# Tuning an antibody Fv against a Microbacterium helix-turn-helix protein

The target is a helix-turn-helix protein from Microbacterium.

Target sequence: MSPATDSAAWADFSSALGRRLQEARHDLNLTQEQVASASGISTFTYQKLENGESNPGTPANPRLHTIASLAKVLKIDIGDLVSPPPDEATAPDRRRAEV

Starting binder: VH: EVQLQQSGAELVKPGASVKLSCTASGFSITKRAIHWVKQRPEQGLEWIGRIETKEGETKYDPKFQGKATITADTSSNTAYLQLSSLTSEDTAVYYCARLAVSRYWGQGTTLTVSS VL: DIVLTQSQKFMSTSVGDRVSVTCKASQNIGSELAWYQQKPGQSPKALIYSASRRASGVPDRFTGSGSGTDFTLTISNVQSEDLAEYFCQQLHGSPRTFGGGTKLEIK

Computed backbone of the complex, before any changes:
């Protein structure tokens, strides 16, 4: 497999994470602003997470602390948000987007 | 594979009650809300309400308060819609659905209320 | 309640054409709008979520656009199998509400 497979796997994972966040939020009838406020992040940051991208064309890579806060606010098991992990064994891009 | 399997068609008389069922497979109803939607040709799609079992909360469109009761049995992975005091206005196709990002719909249950 | 208005109840088009179905919300709903396709005798099928994101398995010829109050579903290169009714739905408020639908006929 080419090196691009690792980036594609992370992009797929980040997109799935965003969809799971949206589903959990809609199940609770919460707005994006309500979730962001309760999680201690900006609405803009939260919206990017639901889109799966920190910037156009750049998959989101949220901090574990952020994911843990979101799981608590959304009343969902953190494992349900991040499962399955990406297939590739290599680490995802370690640089975080400034958010 | 995610599926929502609904109970069969019903023919009932005015004044009666009916209980429609929706059994989920491929996911647990403890993890996602189940919505009920009514469809009539002239009125289009009308959201009745939803149940989520994490907090045990139901929400209804106010115009279905007192008409509809949504319940769930998590052990059978099944949601229910009970309709009371049936009139001809209740004749419709009723869908259960997941209406969030992962949008899955049951096949629909036709209810006919006829004297 | 948030009212969704699809001003065209019926539209007629030909294979290969481009058609746009509109949906107007009575208040700002951000991007919390979905589009569904319903063929006769079938359940609705998801096409678009979050105003512009295609559901899994939906062809590229279906695109969603808009935000706030004005939304559009565009079908490029219309195919005969696109004969259906198209509904918008908002997930911004409670109750969840639907547009009245637009029936697309293909000559």

All structures and outcomes here are a model's predictions, unverified by experiment.

## 1. L:L91F

Q: L:Leu91, in CDR-L3, packs against target His26. (H: and L: mark the binder's heavy and light chains, target residues have no prefix, and each chain is numbered sequentially.) Is L:L91F predicted to enhance affinity, reduce it or leave it alone?

A: Reduce it, and the model cannot place the binder reliably. The larger ring may be harder to accommodate beside His26. The starting design remains the incumbent.

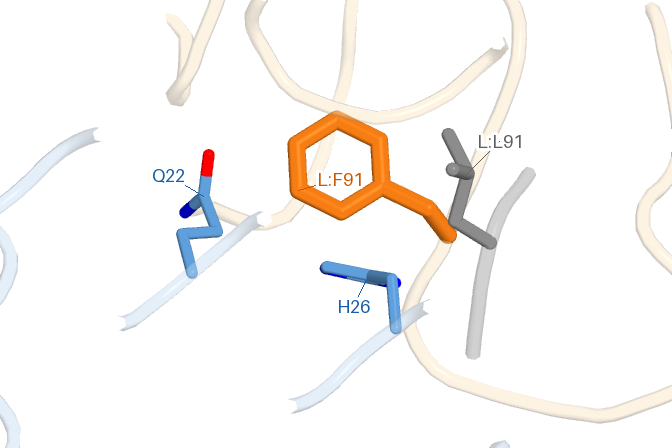
L:L91F near Gln22 and His26, with the old side chain gray, the new one orange and target residues blue. The close-ups each come from a single predicted structure, whose polar contacts are dashed; the discussion ignores those that don't recur across predictions.

## 2. H:A100S

Q: H:Ala100, in CDR-H3, rests against Glu23 and His26 on a target helix. Does H:A100S make the binder less effective in the model?

A: No, more effective. The pose shifts, and serine keeps both contacts while hydrogen-bonding to His26. A small hydroxyl probably suits this polar spot, adding a bond with little bulk. This mutant becomes the incumbent.

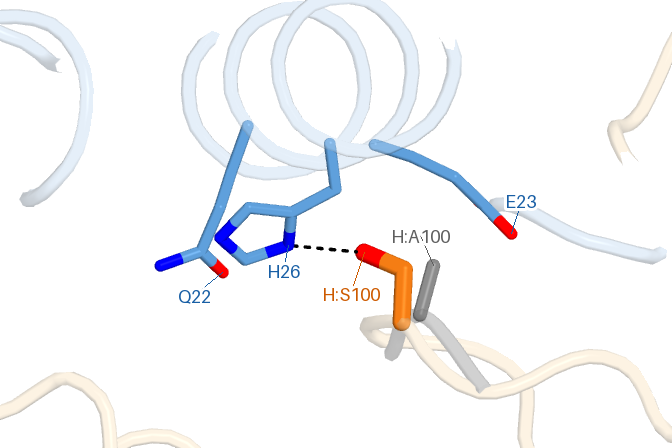
H:A100S near Gln22, Glu23 and His26, with the old binder laid onto the new pose.

## 3. H:R98K/H:S100D/L:R96W

Q: H:Arg98 grazes Glu23, H:Ser100 bonds to His26, and L:Arg96 bonds to Asn29 and the His26 backbone. Is H:R98K/H:S100D/L:R96W predicted to be at least as good as the incumbent?

A: No, it falls far short, with no dependable pose. Aspartate beside Glu23 could be repelled, and tryptophan cannot reproduce arginine's spread of hydrogen bonds, but the effects can't be separated here.

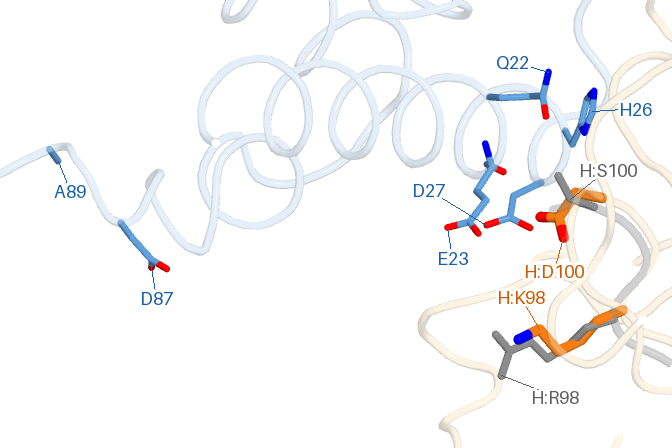
H:S100D and H:R98K with nearby target residues, including Glu23, His26 and Asp27.

## 4. L:H92Y/L:S94H

Q: In CDR-L3, L:His92 brushes Thr31 and L:Ser94 hydrogen-bonds to Asn29, both in a target loop. After L:H92Y/L:S94H, does predicted binding go down?

A: No, it goes up. In a shifted pose, tyrosine packs against Thr31, while histidine keeps the Asn29 bond and adds packing. The larger rings seem to cover this loop better, though either could be responsible. Both join the incumbent.

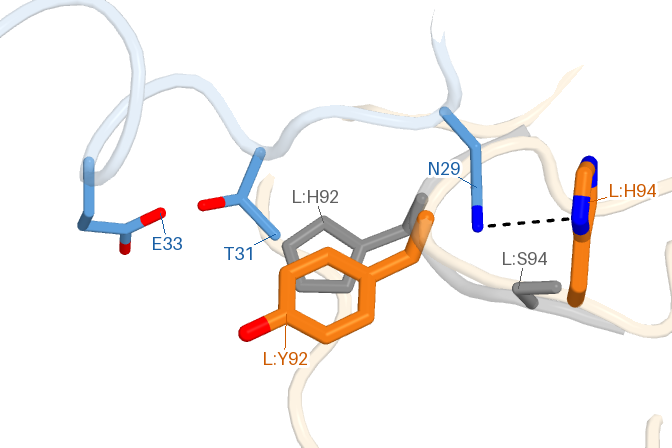
L:S94H and L:H92Y near Asn29, Thr31 and Glu33.

## 5. H:K54R/H:V101S

Q: H:Lys54 lies against Lys75, and H:Val101 against Arg19 and Gln22. Can H:K54R/H:V101S out-bind the incumbent in the model?

A: No, it roughly ties. Arginine bonds to the Lys75 backbone, and H:Glu55 trades packing for a salt bridge with Lys75. The smaller serine keeps Arg19 but loses Gln22. Gains and losses may cancel, and neither change is kept.

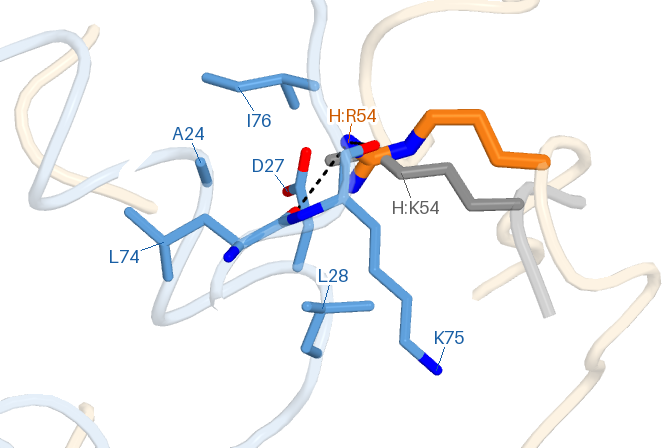
H:K54R with nearby target residues, including Leu74, Lys75 and Ile76.

## 6. H:R32L/L:Y49F/L:L91F

Q: H:Arg32 forms salt bridges with Glu23 and Asp27, framework residue L:Tyr49 packs against Arg19, and L:Leu91 meets His26. Does H:R32L/L:Y49F/L:L91F improve predicted affinity?

A: No, it drops sharply. Leucine hardly reaches the two acids, and L:Glu32 ends up near the like-charged Glu50. L:Phe49 keeps the Arg19 contact, and L:Phe91 packs against His26 with a backbone hydrogen bond. The lost salt bridges are a plausible cause, but L:L91F also hurt alone.

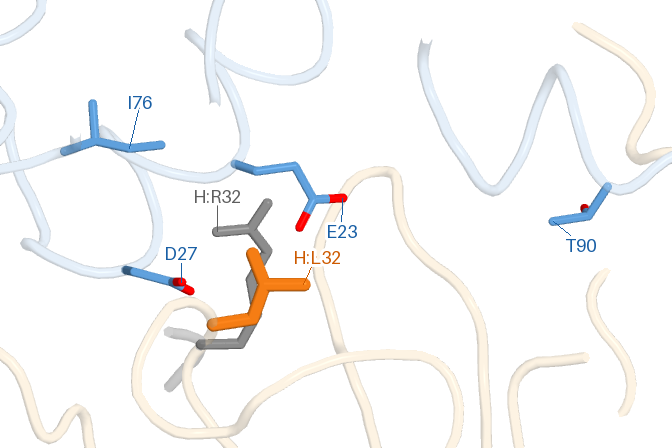
H:R32L with nearby target residues, including Glu23 and Asp27.

## 7. H:T30S/H:E52L/L:E32D

Q: H:Thr30 has no lasting target contact, and H:Glu52 skims Asp27 and Leu28. L:Glu32, in CDR-L1, forms a salt bridge with Arg25 and a hydrogen bond with His26. How would you classify the predicted effect of H:T30S/H:E52L/L:E32D?

A: Affinity-enhancing. Leucine packs against Asp27, while H:Glu55 gains Leu28 packing and a Lys75 salt bridge. Aspartate keeps both of L:Glu32's interactions, and H:Ser30 stays out of contact. Removing an acid near Asp27 may relieve repulsion, though no change is tested alone. All three join the incumbent.

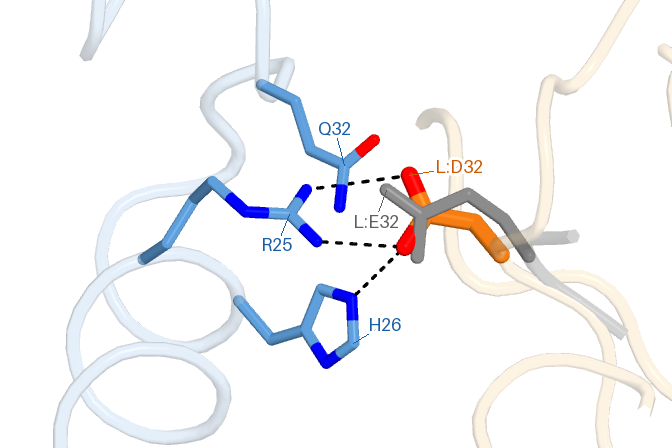
L:E32D near Arg25, His26 and Gln32.

## 8. L:R53Y

Q: L:Arg53, in CDR-L2, hydrogen-bonds to the Asn51 backbone. Does L:R53Y make the binder less effective in the model?

A: No, about equally effective. The pose shifts and tyrosine packs against Asn51, apparently making up for the lost bond. The incumbent keeps its arginine.

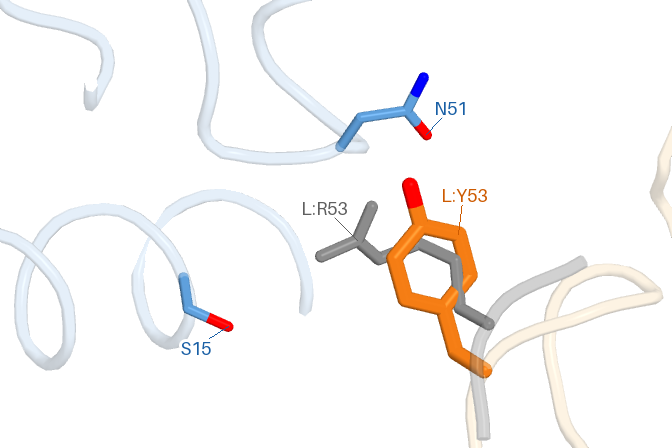
L:R53Y near Ser15 and Asn51.

## 9. L:D32Q

Q: L:Asp32 pairs with Arg25 and bonds to His26. Is L:D32Q expected to at least match the incumbent?

A: No, it falls far below. Glutamine hydrogen-bonds to both residues but cannot form a salt bridge, and the CDR-H2 contacts with Leu28 and Lys75 disappear. Similarly sized glutamate worked here, so the missing charge is the likely cause.

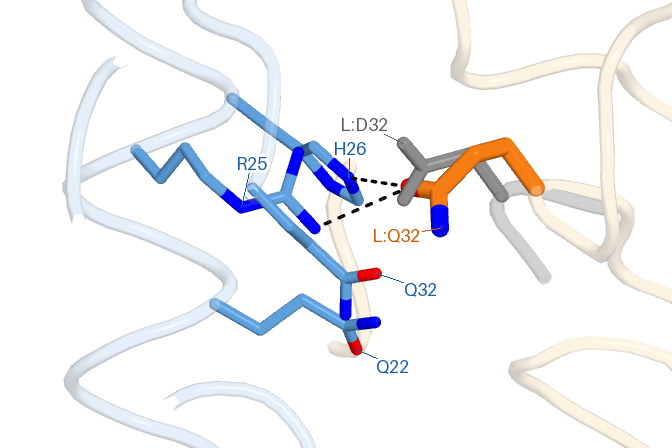
L:D32Q near Gln22, Arg25, His26 and Gln32.

## 10. L:R53Y/L:R96W

Q: L:Arg53 bonds to the Asn51 backbone, and L:Arg96 to Asn29 and the His26 backbone. After L:R53Y/L:R96W, does predicted binding go down?

A: Yes, it goes down. Tyrosine packs against Asn51 and the target's own Arg96, while tryptophan packs against His26 without either hydrogen bond. The pose shifts: H:His35 gains a bond to Asp27, but H:Arg32 and H:Ala33 lose theirs, and H:Arg32 nears the like-charged Arg20. Since L:R53Y alone was neutral, L:R96W is the probable cause.

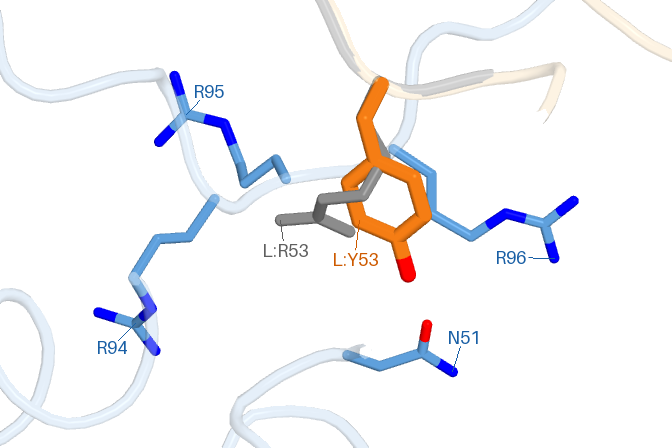
L:R53Y near target Asn51, Arg94, Arg95 and Arg96, with the old binder laid onto the new pose.

## 11. H:S102R/L:R53Y/L:R96W

Q: H:Ser102 hydrogen-bonds to Glu23, L:Arg53 to Asn51, and L:Arg96 to His26 and Asn29. Can H:S102R/L:R53Y/L:R96W out-bind the incumbent in the model?

A: No, it falls short. In a shifted pose, H:Arg102 forms a salt bridge with Asp87 instead of bonding to Glu23. The aromatics pack against Asn51 and His26, and CDR-H2 loses contacts with Leu28 and Lys75. The new bridge apparently cannot offset L:R96W.

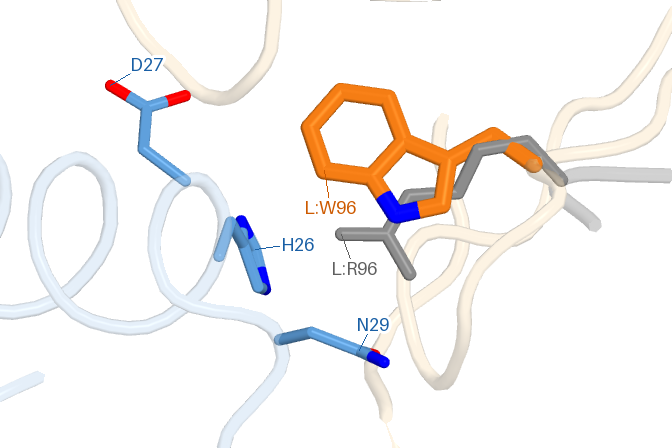
L:R96W near His26, Asp27 and Asn29.

## 12. L:D32Y

Q: L:Asp32 engages Arg25 and His26. Could you tell me whether L:D32Y improves predicted affinity?

A: No, it drops steeply, and the model settles on no convincing pose. Tyrosine removes the charge that pairs with Arg25, and its bulk may add to the problem.

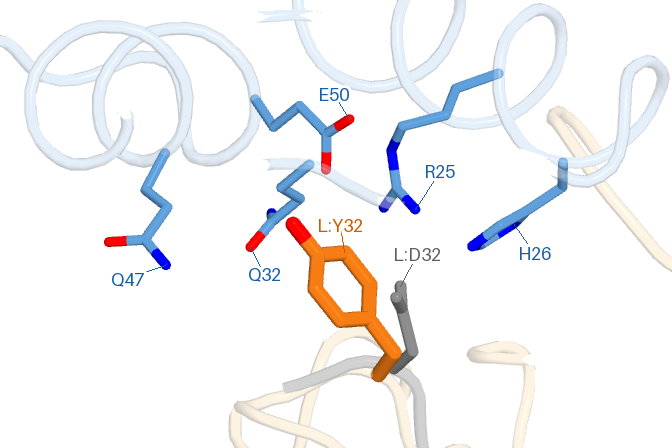
L:D32Y near Arg25, His26 and Glu50, with the mutant laid onto the earlier design's pose.

## 13. H:R32L/H:S102D/L:D32Q

Q: H:Arg32 bridges Glu23 and Asp27, H:Ser102 bonds to Glu23, and L:Asp32 holds Arg25 and His26. Is H:R32L/H:S102D/L:D32Q predicted to be enhancing, reducing or neutral?

A: Strongly affinity-reducing, with no trustworthy pose. The mutant removes charged partners on both chains and puts an acid where it may repel Glu23. L:D32Q was very costly alone, so the other changes' share is unclear.

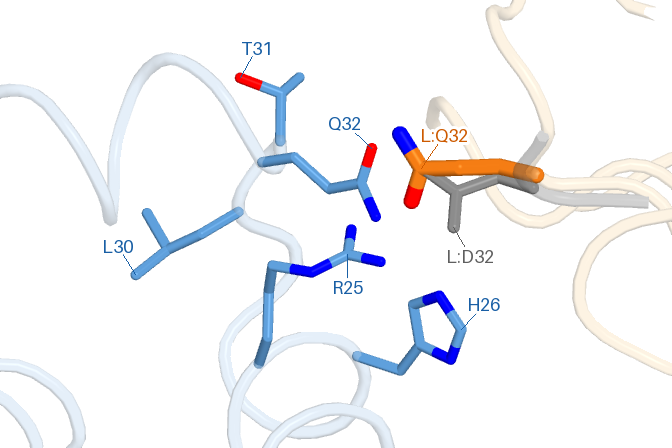
L:D32Q near Arg25, His26 and Gln32, with the mutant laid onto the earlier design's pose.

## 14. H:G26H/H:L52K/L:R53K

Q: H:Gly26 has no stable target contact, H:Leu52 packs against Asp27, and L:Arg53 bonds to the Asn51 backbone. Does H:G26H/H:L52K/L:R53K make the binder less effective in the model?

A: Yes, less effective. H:His26 just grazes Asp87, and L:Lys53 keeps the backbone bond while adding contacts with Asn51. H:Lys52 packs against Asp27 without a salt bridge, while H:Arg32 and H:Ala33 lose their hold on that residue. This disruption may explain the drop, but it can't be pinned on one change.

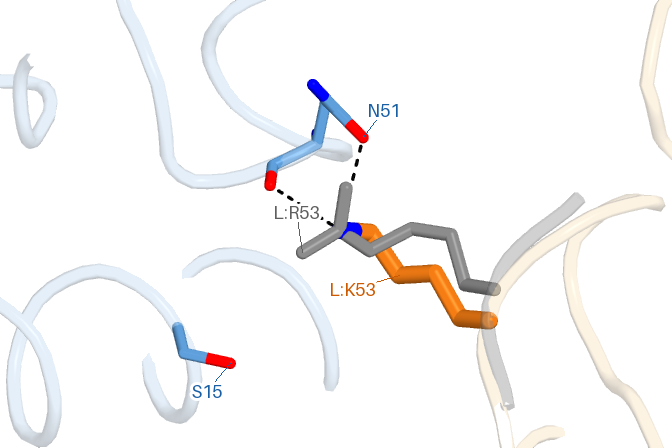
L:R53K near Ser15 and Asn51.

## 15. L:D32N

Q: L:Asp32 has a salt bridge to Arg25 and a hydrogen bond to His26. Does L:D32N match or beat the incumbent's predicted affinity?

A: No, it falls far short. Asparagine makes only glancing contact with both residues. H:Lys54 trades its Lys75 bond for a salt bridge with Asp77, and L:His94 loses its Asn29 bond. Asparagine is nearly aspartate's shape, so charge again seems decisive.

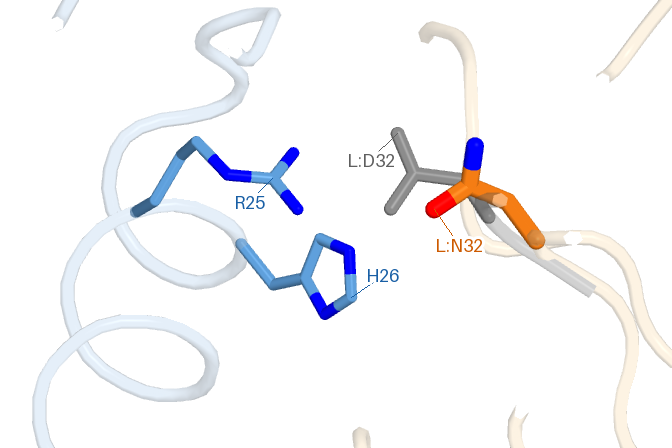
L:D32N near Arg25 and His26.

## What this target wants

The best design is mutant 7, carrying H:T30S/H:E52L/H:A100S/L:E32D/L:H92Y/L:S94H. It has a confidently modelled interface and is predicted to bind far better than the start.

Final binder: VH: EVQLQQSGAELVKPGASVKLSCTASGFSISKRAIHWVKQRPEQGLEWIGRILTKEGETKYDPKFQGKATITADTSSNTAYLQLSSLTSEDTAVYYCARLSVSRYWGQGTTLTVSS VL: DIVLTQSQKFMSTSVGDRVSVTCKASQNIGSDLAWYQQKPGQSPKALIYSASRRASGVPDRFTGSGSGTDFTLTISNVQSEDLAEYFCQQLYGHPRTFGGGTKLEIK

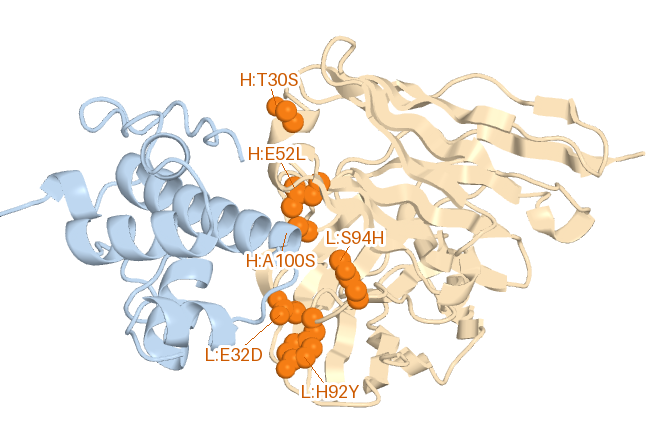
The final complex, with the target pale blue, the binder pale orange and side chains that differ from the start as orange spheres.

The predictions favor matching charges along the target helix that runs from Arg19 to Asp27. The clearest preference is an acid at L:32 facing Arg25, where glutamine, asparagine and tyrosine all cost heavily. Glu23 and Asp27 pair with H:Arg32, and Glu23 also with H:Arg98, though neither arginine was changed alone.

Around His26, the model favors a small hydrogen-bonding serine at H:100, leucine at L:91 and arginine at L:96. Further out, the best design uses leucine at H:52 against Asp27 and rings at L:92 and L:94 against Thr31 and Asn29, each introduced alongside other changes. L:53 accepts arginine or tyrosine.

The predictions argue against neutralizing L:32, placing phenylalanine at L:91 or tryptophan at L:96, and, less certainly, removing H:Arg32 or adding acids beside Glu23.